The target was a helix-turn-helix motif from Nitrosomonas.

Target sequence: MEKITDSSGNIFTDLGFNPEQSAIYTLRAELMSNLRKTIRERKWTQEEAAKVLNIGQSRVSDLMRGKWEKFSLDMLITLAIRVGKRIGITVV

Starting antibody Fv, numbered sequentially along each chain: VH: EVQLQQSGPELVKPGASVKMSCKASGYTATHNVSHWNKQSHGKSLEWIGYIGFSSPLTGYNHKFKGKATLTVDKSSSTAYMDVRTLTSEDSAVYYCGRGFPNKYFYWGQGTTLTVSS VL: DVLMTQTPLSLPVSLGDQASISCRSSQTLDSSNGSNYLEWYLQKPGQSPKLLIYKVSNRFSGVPDRFSGSGSGTDFTLKISRVEAEDLGVYYCFQISFGHNTFGGGTKLEIK

The predicted pose of the binder on its target:
Amino acid sequence: MEKITDSSGNIFTDLGFNPEQSAIYTLRAELMSNLRKTIRERKWTQEEAAKVLNIGQSRVSDLMRGKWEKFSLDMLITLAIRVGKRIGITVV
Amino acid sequence: EVQLQQSGPELVKPGASVKMSCKASGYTATHNVSHWNKQSHGKSLEWIGYIGFSSPLTGYNHKFKGKATLTVDKSSSTAYMDVRTLTSEDSAVYYCGRGFPNKYFYWGQGTTLTVSS
Amino acid sequence: DVLMTQTPLSLPVSLGDQASISCRSSQTLDSSNGSNYLEWYLQKPGQSPKLLIYKVSNRFSGVPDRFSGSGSGTDFTLKISRVEAEDLGVYYCFQISFGHNTFGGGTKLEIK
Repeated sequence: MEKITDSSGNIFTDLGFNPEQSAIYTLRAELMSNLRKTIRERKWTQEEAAKVLNIGQSRVSDLMRGKWEKFSLDMLITLAIRVGKRIGITVV
Repeated sequence: EVQLQQSGPELVKPGASVKMSCKASGYTATHNVSHWNKQSHGKSLEWIGYIGFSSPLTGYNHKFKGKATLTVDKSSSTAYMDVRTLTSEDSAVYYCGRGFPNKYFYWGQGTTLTVSS
Repeated sequence: DVLMTQTPLSLPVSLGDQASISCRSSQTLDSSNGSNYLEWYLQKPGQSPKLLIYKVSNRFSGVPDRFSGSGSGTDFTLKISRVEAEDLGVYYCFQISFGHNTFGGGTKLEIK
């Protein structure tokens, strides 16, 4: 008997992206989550975060609201480095 | 098995804001996307946007940017939609849905919004 | 945005007739991994839409075999081999291919 579940466990697959896109977009989402966590842990205002990240305050608001489509992987890696993160890639 | 219960009908004046809810029950998955759709009387459905529960990733139909704001409460499996600066063109039935391309949508019963002076 | 155009807008039938509803997308729908993200729904007054067909041609559980979906690229069709009273309502095509969703304008299946 076939069982239908409510979720695939990956939001981008659920949104209709193919596996290659879903993998790339998951990395973008993970970087965004890390950046939001960093901003909260450092207790920055959006204005302070905008200065550290060297982006407009409206872009910080987009980040905090999860508007992932507005952030490329290149952009997110750049922002991570600006807040002092190191980026490594593991291929398995 | 999944049931989506939406908040009741709203009658509001132009210029106000309204917040609607969509509570899910009867499912065990930890990752979910909540979609919202608008249907004006006698017209087709228009997709408004989505929000993810585990990570509040969002996407909006450009037509509704600035008009609608989506939020979630993961602990209660409830999605919310705020619609601001209401006009008569916002009068519609609003449906929440949960779904993805290799499965199907579960639809709420709809929330009727009437904006009248 | 992908536009979905349905024809006809109104389809009057007698019970037992065959019905055919067309949906055309403004862009080729993505079929990476062999999947097309096109669904068909039936909506009756006062109710939410009900899924009939997903991934172009797969009938949802409990949907009678008189419903069939077909198509590829930009052209998709829903057929009902013998219309019954419970089939009356508004039919919508719906696409999920680019991180967002688009509905067709609807086709009202009604008694002549």

All structures and effects reported here were computed predictions, not measurements.

## Variant 1

Relative to the starting sequence, heavy L57R with light Y37D and S97N sharply lowered predicted affinity. No reliable pose emerged. Heavy L57, in CDR-H2, had rested against target I11, F12, A29, G66 and W68, while light Y37 and S97 lay near target G16. Placing charge at a largely hydrophobic contact may have been costly, but the three effects could not be separated.

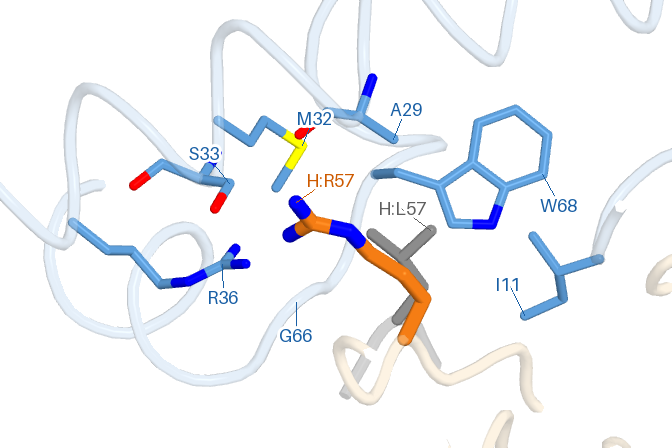
Heavy L57R, laid onto the parent pose near target I11, A29 and W68, with the old side chain gray, the new one orange and target residues blue. Dashes in these pictures mark polar contacts in a single prediction; the text counts only contacts that most of the models share.

## Variant 2

The light F98N mutation enhanced predicted binding. In CDR-L3, the phenylalanine had only grazed target F17, whereas asparagine packed against it. The smaller side chain perhaps let the loop settle closer, although a few heavy-chain contacts disappeared. This variant became the parent sequence.

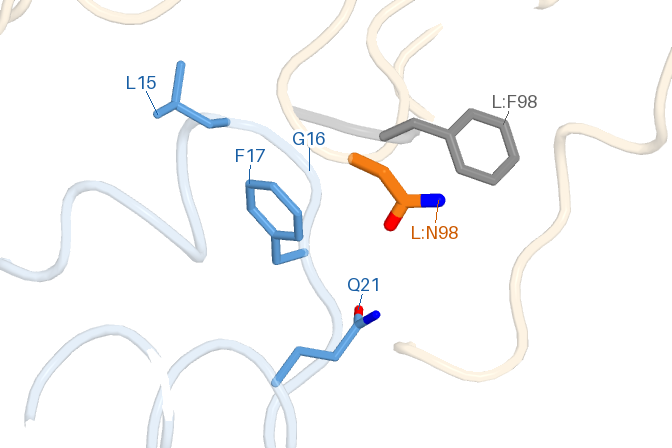
Light F98N beside target L15, G16 and F17.

## Variant 3

Carrying heavy P56E and P101R and light S31L, the binder was expected to attach more firmly. None of the new side chains made a substantial contact: heavy E56 stayed near target R65 and G66, and heavy R101, in CDR-H3, just reached target D14. Both charges complemented their surroundings, which may have helped. Light N98 also gained a backbone hydrogen bond with target G16. All three mutations were kept.

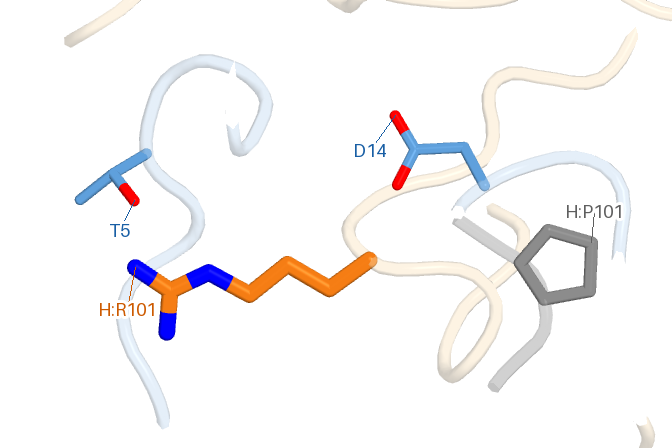
Heavy P101R near target T5 and D14, with the old binder laid onto the new pose.

## Variant 4

Heavy S55Y with light I96A gave an improved binder in the prediction. The tyrosine, in CDR-H2, retained the backbone hydrogen bond to target R36 and spread across target A29, E30 and S33, covering a helical surface that serine had not. The alanine loosened a CDR-L3 contact with target L15, while light H100 gained a hydrogen bond to target E69. Both mutations entered the parent sequence.

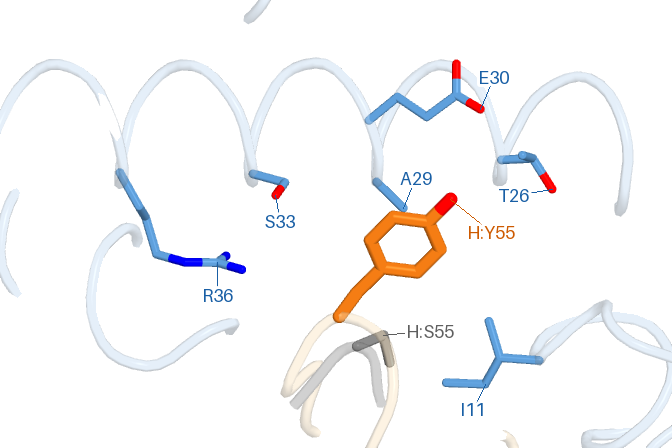
Heavy S55Y against target A29, E30, S33 and R36.

## Variant 5

Against this parent sequence, heavy Y50M and N102K greatly reduced predicted affinity. The complex could not be modelled with confidence. Heavy Y50, in CDR-H2, had packed on target L15 and hydrogen-bonded to target W68, a dual role that methionine is poorly equipped to fill. Heavy N102, in CDR-H3, had no stable contact, though its replacement may also have mattered.

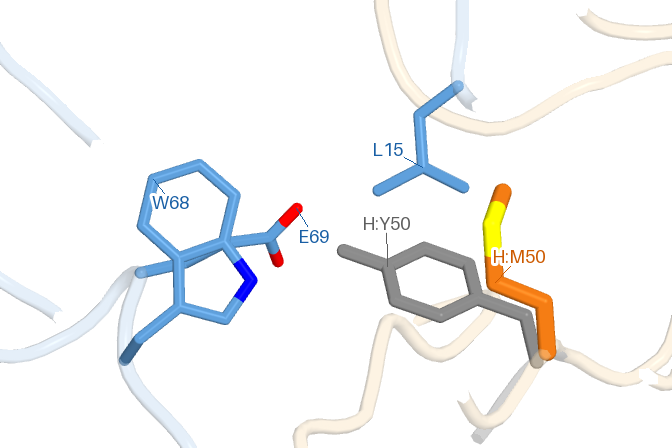
Heavy Y50M, laid onto the parent pose near target L15, W68 and E69.

## Variant 6

With heavy N32K and E56K and light Y54N, predicted binding was diminished. Heavy K32 and the light framework residue N54 made only glancing contacts, with target S7 and E2 respectively. The charge reversal at heavy position 56 put lysine near target R36 and R65, so repulsion was a plausible contributor.

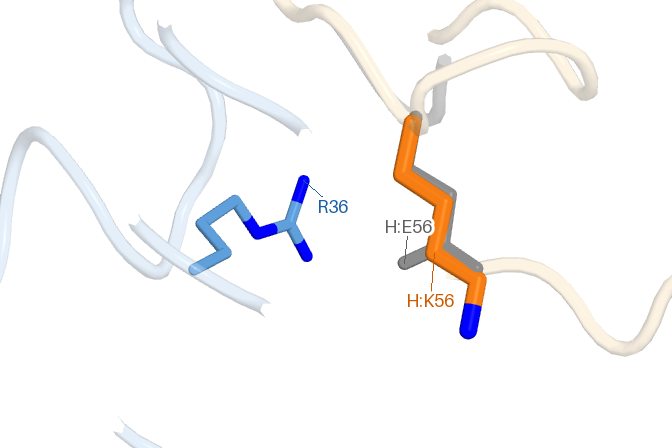
Heavy E56K near target R36.

## Variant 7

Carrying heavy S54K, the binder was predicted to attach about as firmly as before. Neither serine nor lysine at this CDR-H2 position touched the target consistently, and small gains and losses elsewhere appeared to balance. The parent sequence was retained.

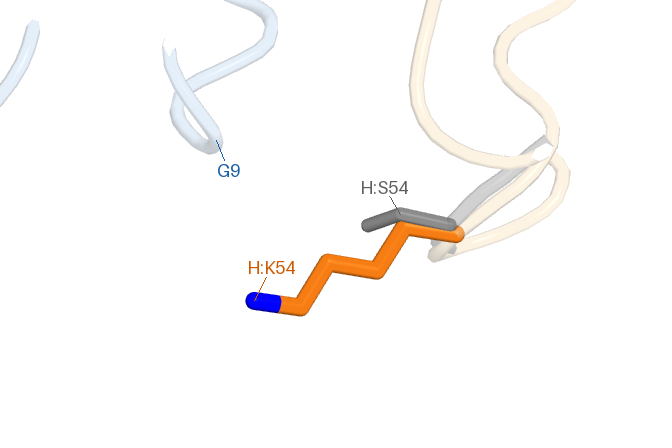
Heavy S54K near target G9.

## Variant 8

Heavy G52I, G99R and F100L yielded a roughly equivalent binder in the model. The isoleucine, in CDR-H2, packed against target I11, F12 and L15, but heavy L57 gave up the first two and touched target M32 instead. In CDR-H3, leucine lost the phenylalanine's contact with target S7, and arginine scarcely reached target D14. The new packing was thus partly an exchange, and no mutation was kept.

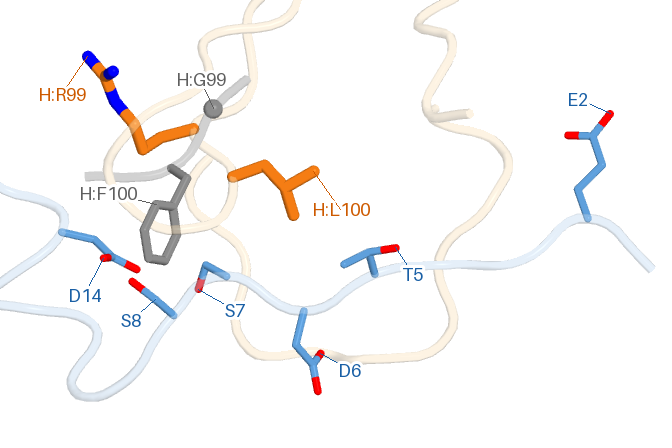
Heavy F100L and G99R near target D6, S7 and D14.

## Variant 9

Heavy A29F, G52I and T58V together raised predicted affinity. Heavy I52 again occupied the hydrophobic patch of target I11, F12 and L15. Further along CDR-H2, valine gave up threonine's side-chain hydrogen bonds to the backbone of target R65 and G66. It kept the backbone pairing with G66, added a backbone hydrogen bond to target W68 and packed on target K67. Heavy F29, in CDR-H1, lost the alanine's contact with target D6.

Because G52I had also appeared in a neutral variant, its companions probably mattered. All three were carried forward.

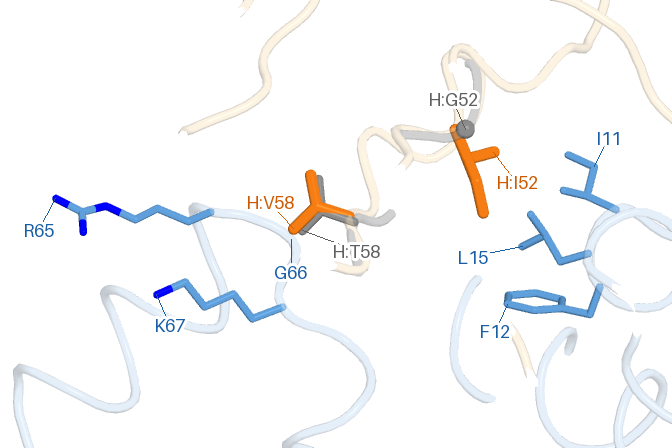
Heavy T58V and G52I with target I11, F12, L15, G66 and K67.

## Variant 10

Heavy Y50I, Y55R and L57V severely diminished predicted binding. The pose shifted as these CDR-H2 contacts changed. Isoleucine still packed on target L15 but could not hydrogen-bond to target W68, and valine retained only target A29 of leucine's four partners. Heavy I52 also lost target F12 and L15. A new salt bridge from heavy R55 to target E30 apparently could not offset these losses.

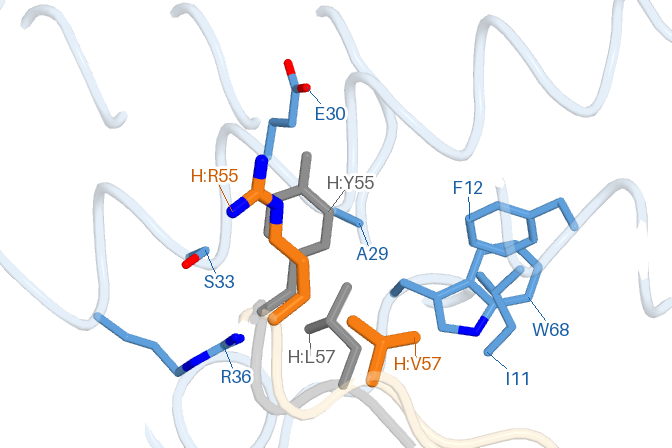
Heavy Y55R and L57V near target A29, E30 and W68.

## Variant 11

With heavy H35V and R101H and light S32N, the binder was expected to hold with similar firmness. Heavy position 35 lost a slight contact with target L15, histidine at 101 kept target S7 but lost D14, and light position 32 lost its hydrogen bond to target N18. These contacts seemed dispensable in this pose. The parent sequence stood.

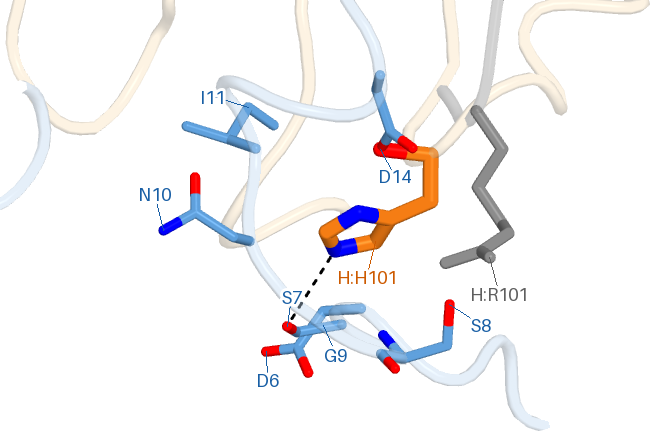
Heavy R101H near target S7 and D14.

## Variant 12

The variant combining heavy Y55R with light L31R and S61E was predicted to be an equivalent binder. Heavy R55 preserved the packing on target A29 and E30 and the backbone bond to target R36, suggesting that Y55R alone had not caused the decline in variant 10. Light R31, in CDR-L1, gained a hydrogen bond to the backbone of target G16, while light E61, in CDR-L2, lost one to target M1. None was adopted.

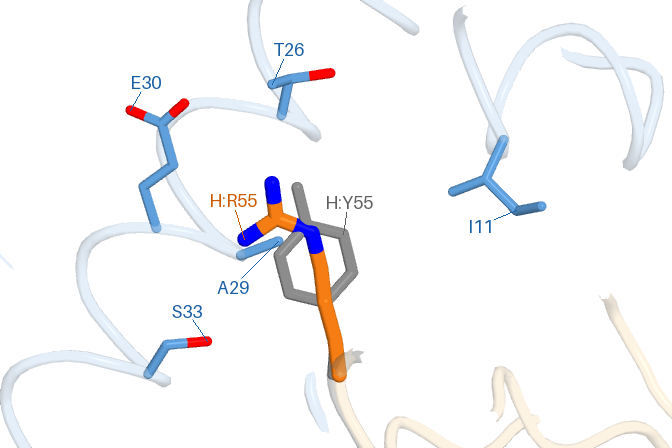
Heavy Y55R against target A29 and E30.

## Variant 13

Heavy S54K and L57A with light S32T increased predicted affinity. Alanine kept only target W68 from leucine's contacts, lysine packed on target I11, and threonine lost the hydrogen bond to target N18. The pose shifted, letting light Y37 in CDR-L1 pack on target T13 and hydrogen-bond to its backbone, while light S35 met target N18.

Since S54K alone had been neutral in an earlier background, the gain may have come from the combination reseating the binder. This became the parent sequence.

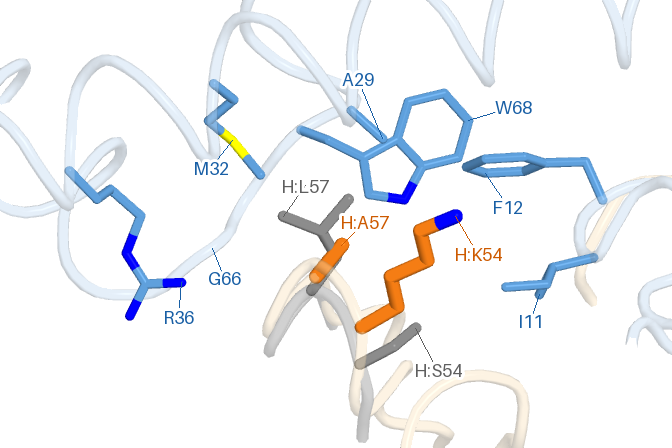
Heavy L57A and S54K near target I11, A29 and W68.

## Variant 14

Heavy E56D and R101H with light Y37N weakened predicted binding. Heavy E56 had by now formed salt bridges with target R36 and R40, and aspartate, one carbon shorter, made neither. Light N37 kept the hydrogen bond to target T13 but lost the ring's packing on target T13, D14 and G16. New bonds, including one from heavy H101 to target D14, apparently did not compensate.

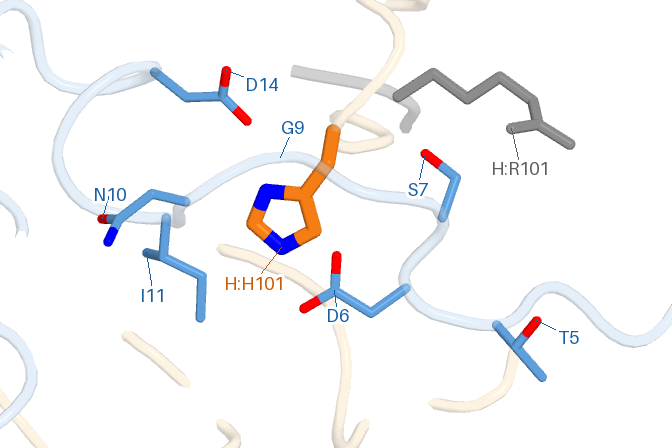
Heavy R101H near target D6 and D14.

## Variant 15

Carrying heavy Y50L and N102L, the binder was predicted to attach far less firmly. Leucine at 50 preserved the contact with target L15 but not the hydrogen bond to target W68. The pose moved, and light Y37 lost its hold on target T13. Heavy position 102 only brushed target D14 before and after, so the contacts pointed more toward the missing tyrosine.

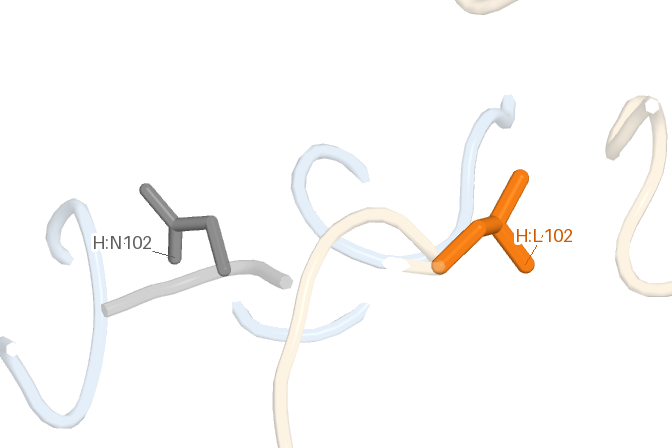
Heavy N102L, with the old binder laid onto the new pose and no target residue close enough to be drawn.

## Variant 16

Heavy T28D, Y55V and R101T produced an impaired binder in the prediction. Valine retained the tyrosine's contacts with target A29, E30 and R36 and added target S33. Heavy positions 28 and 101 had been marginal, and heavy K54 lost target I11. These modest changes did not clearly explain the decline.

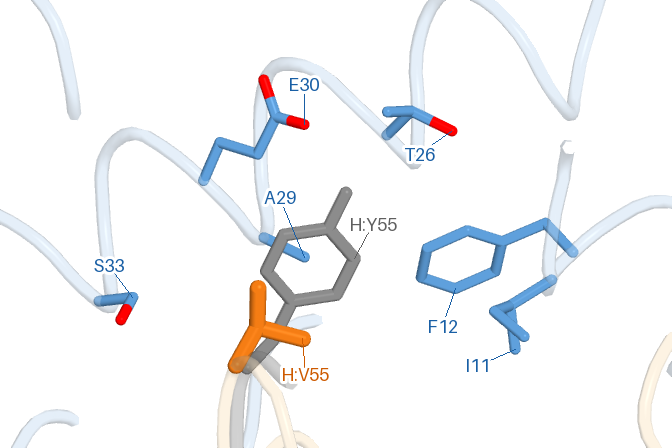
Heavy Y55V against target A29, E30 and S33.

## Variant 17

Compared with the parent sequence, heavy G59Y and N102S with light Y37F greatly lowered predicted affinity. Lacking the hydroxyl, light F37 lost the hydrogen bond to target T13 and packed only on target G16. Heavy Y59, in CDR-H2, gained packing on target E69, but the pose shifted and heavy Y50 lost its bond to target W68. Heavy S102 remained peripheral. Losing both tyrosine hydrogen bonds was a plausible cause.

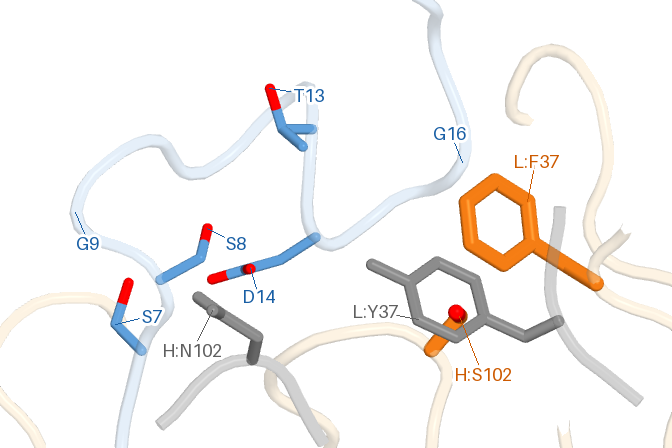
Light Y37F and heavy N102S near target T13, D14 and G16.

## Variant 18

With heavy Y55P and R101N, predicted binding was strongly diminished. Proline still packed on target A29 and E30, but the backbone hydrogen bond to target R36, present with every other residue tried there, disappeared. Its rigid ring may have distorted CDR-H2: the pose shifted, heavy K54 left target I11, and heavy E56 lost its salt bridge with target R40. Heavy N101 barely reached target D14.

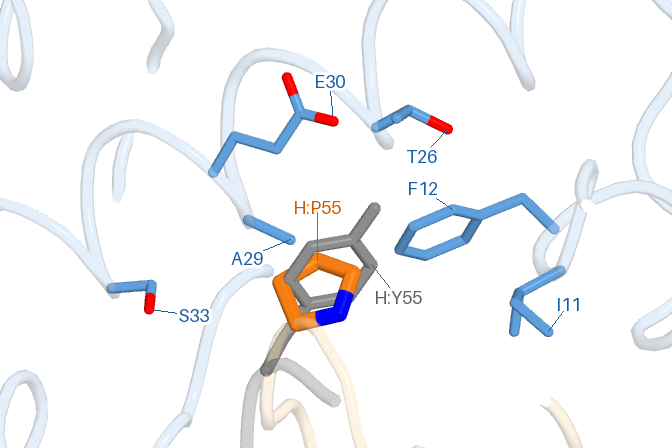
Heavy Y55P near target A29 and E30.

## The resulting design

Variant 13 was the best overall, with a confidently modelled interface and far stronger predicted binding than the starting design.

Final sequence: VH: EVQLQQSGPELVKPGASVKMSCKASGYTFTHNVSHWNKQSHGKSLEWIGYIIFKYEAVGYNHKFKGKATLTVDKSSSTAYMDVRTLTSEDSAVYYCGRGFRNKYFYWGQGTTLTVSS VL: DVLMTQTPLSLPVSLGDQASISCRSSQTLDLTNGSNYLEWYLQKPGQSPKLLIYKVSNRFSGVPDRFSGSGSGTDFTLKISRVEAEDLGVYYCFQASNGHNTFGGGTKLEIK

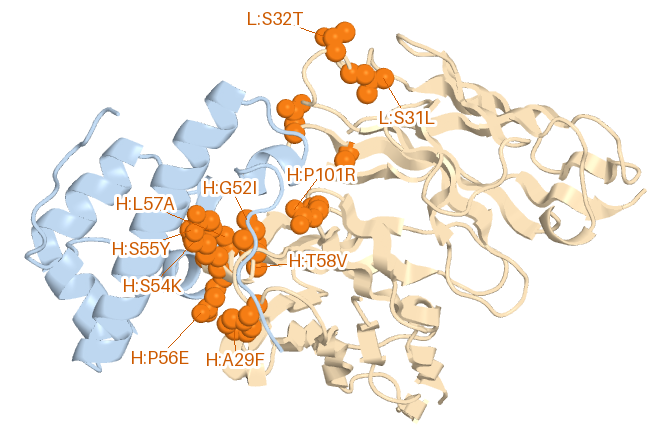
The whole final complex, with the target pale blue, the binder pale orange and side chains that differ from the start shown as orange spheres.

## What the predictions favored

CDR-H2 carried much of the interface. The predictions favored tyrosine at heavy 50, bridging target L15 and W68, and a hydrophobic side chain at heavy 52 for target I11, F12 and L15. Heavy 55 suited a large residue, tyrosine or arginine, lying across target A29 and E30 with its backbone bonded to target R36. Glutamate at heavy 56 had the charge and reach for target R36 and R40. Alanine sufficed at heavy 57, beside a valine at 58 whose backbone bonded to target G66 and W68.

The light chain recognized the target from T13 to N18, largely through backbone hydrogen bonds. Light Y37 supplied both a ring and a hydroxyl, while light N36, N98 and G99 bonded to target G16 or L15. Asparagine was preferred over phenylalanine at light 98, the only gain traced to a single mutation.

The predictions argued against replacing heavy Y50 or light Y37, shortening or reversing the charge of heavy E56, and placing proline at heavy 55 or arginine at heavy 57. Every variant that changed heavy N102 also fared badly, despite its sparse contacts. Each of these cautions came from combined mutations, so the individual costs remained uncertain.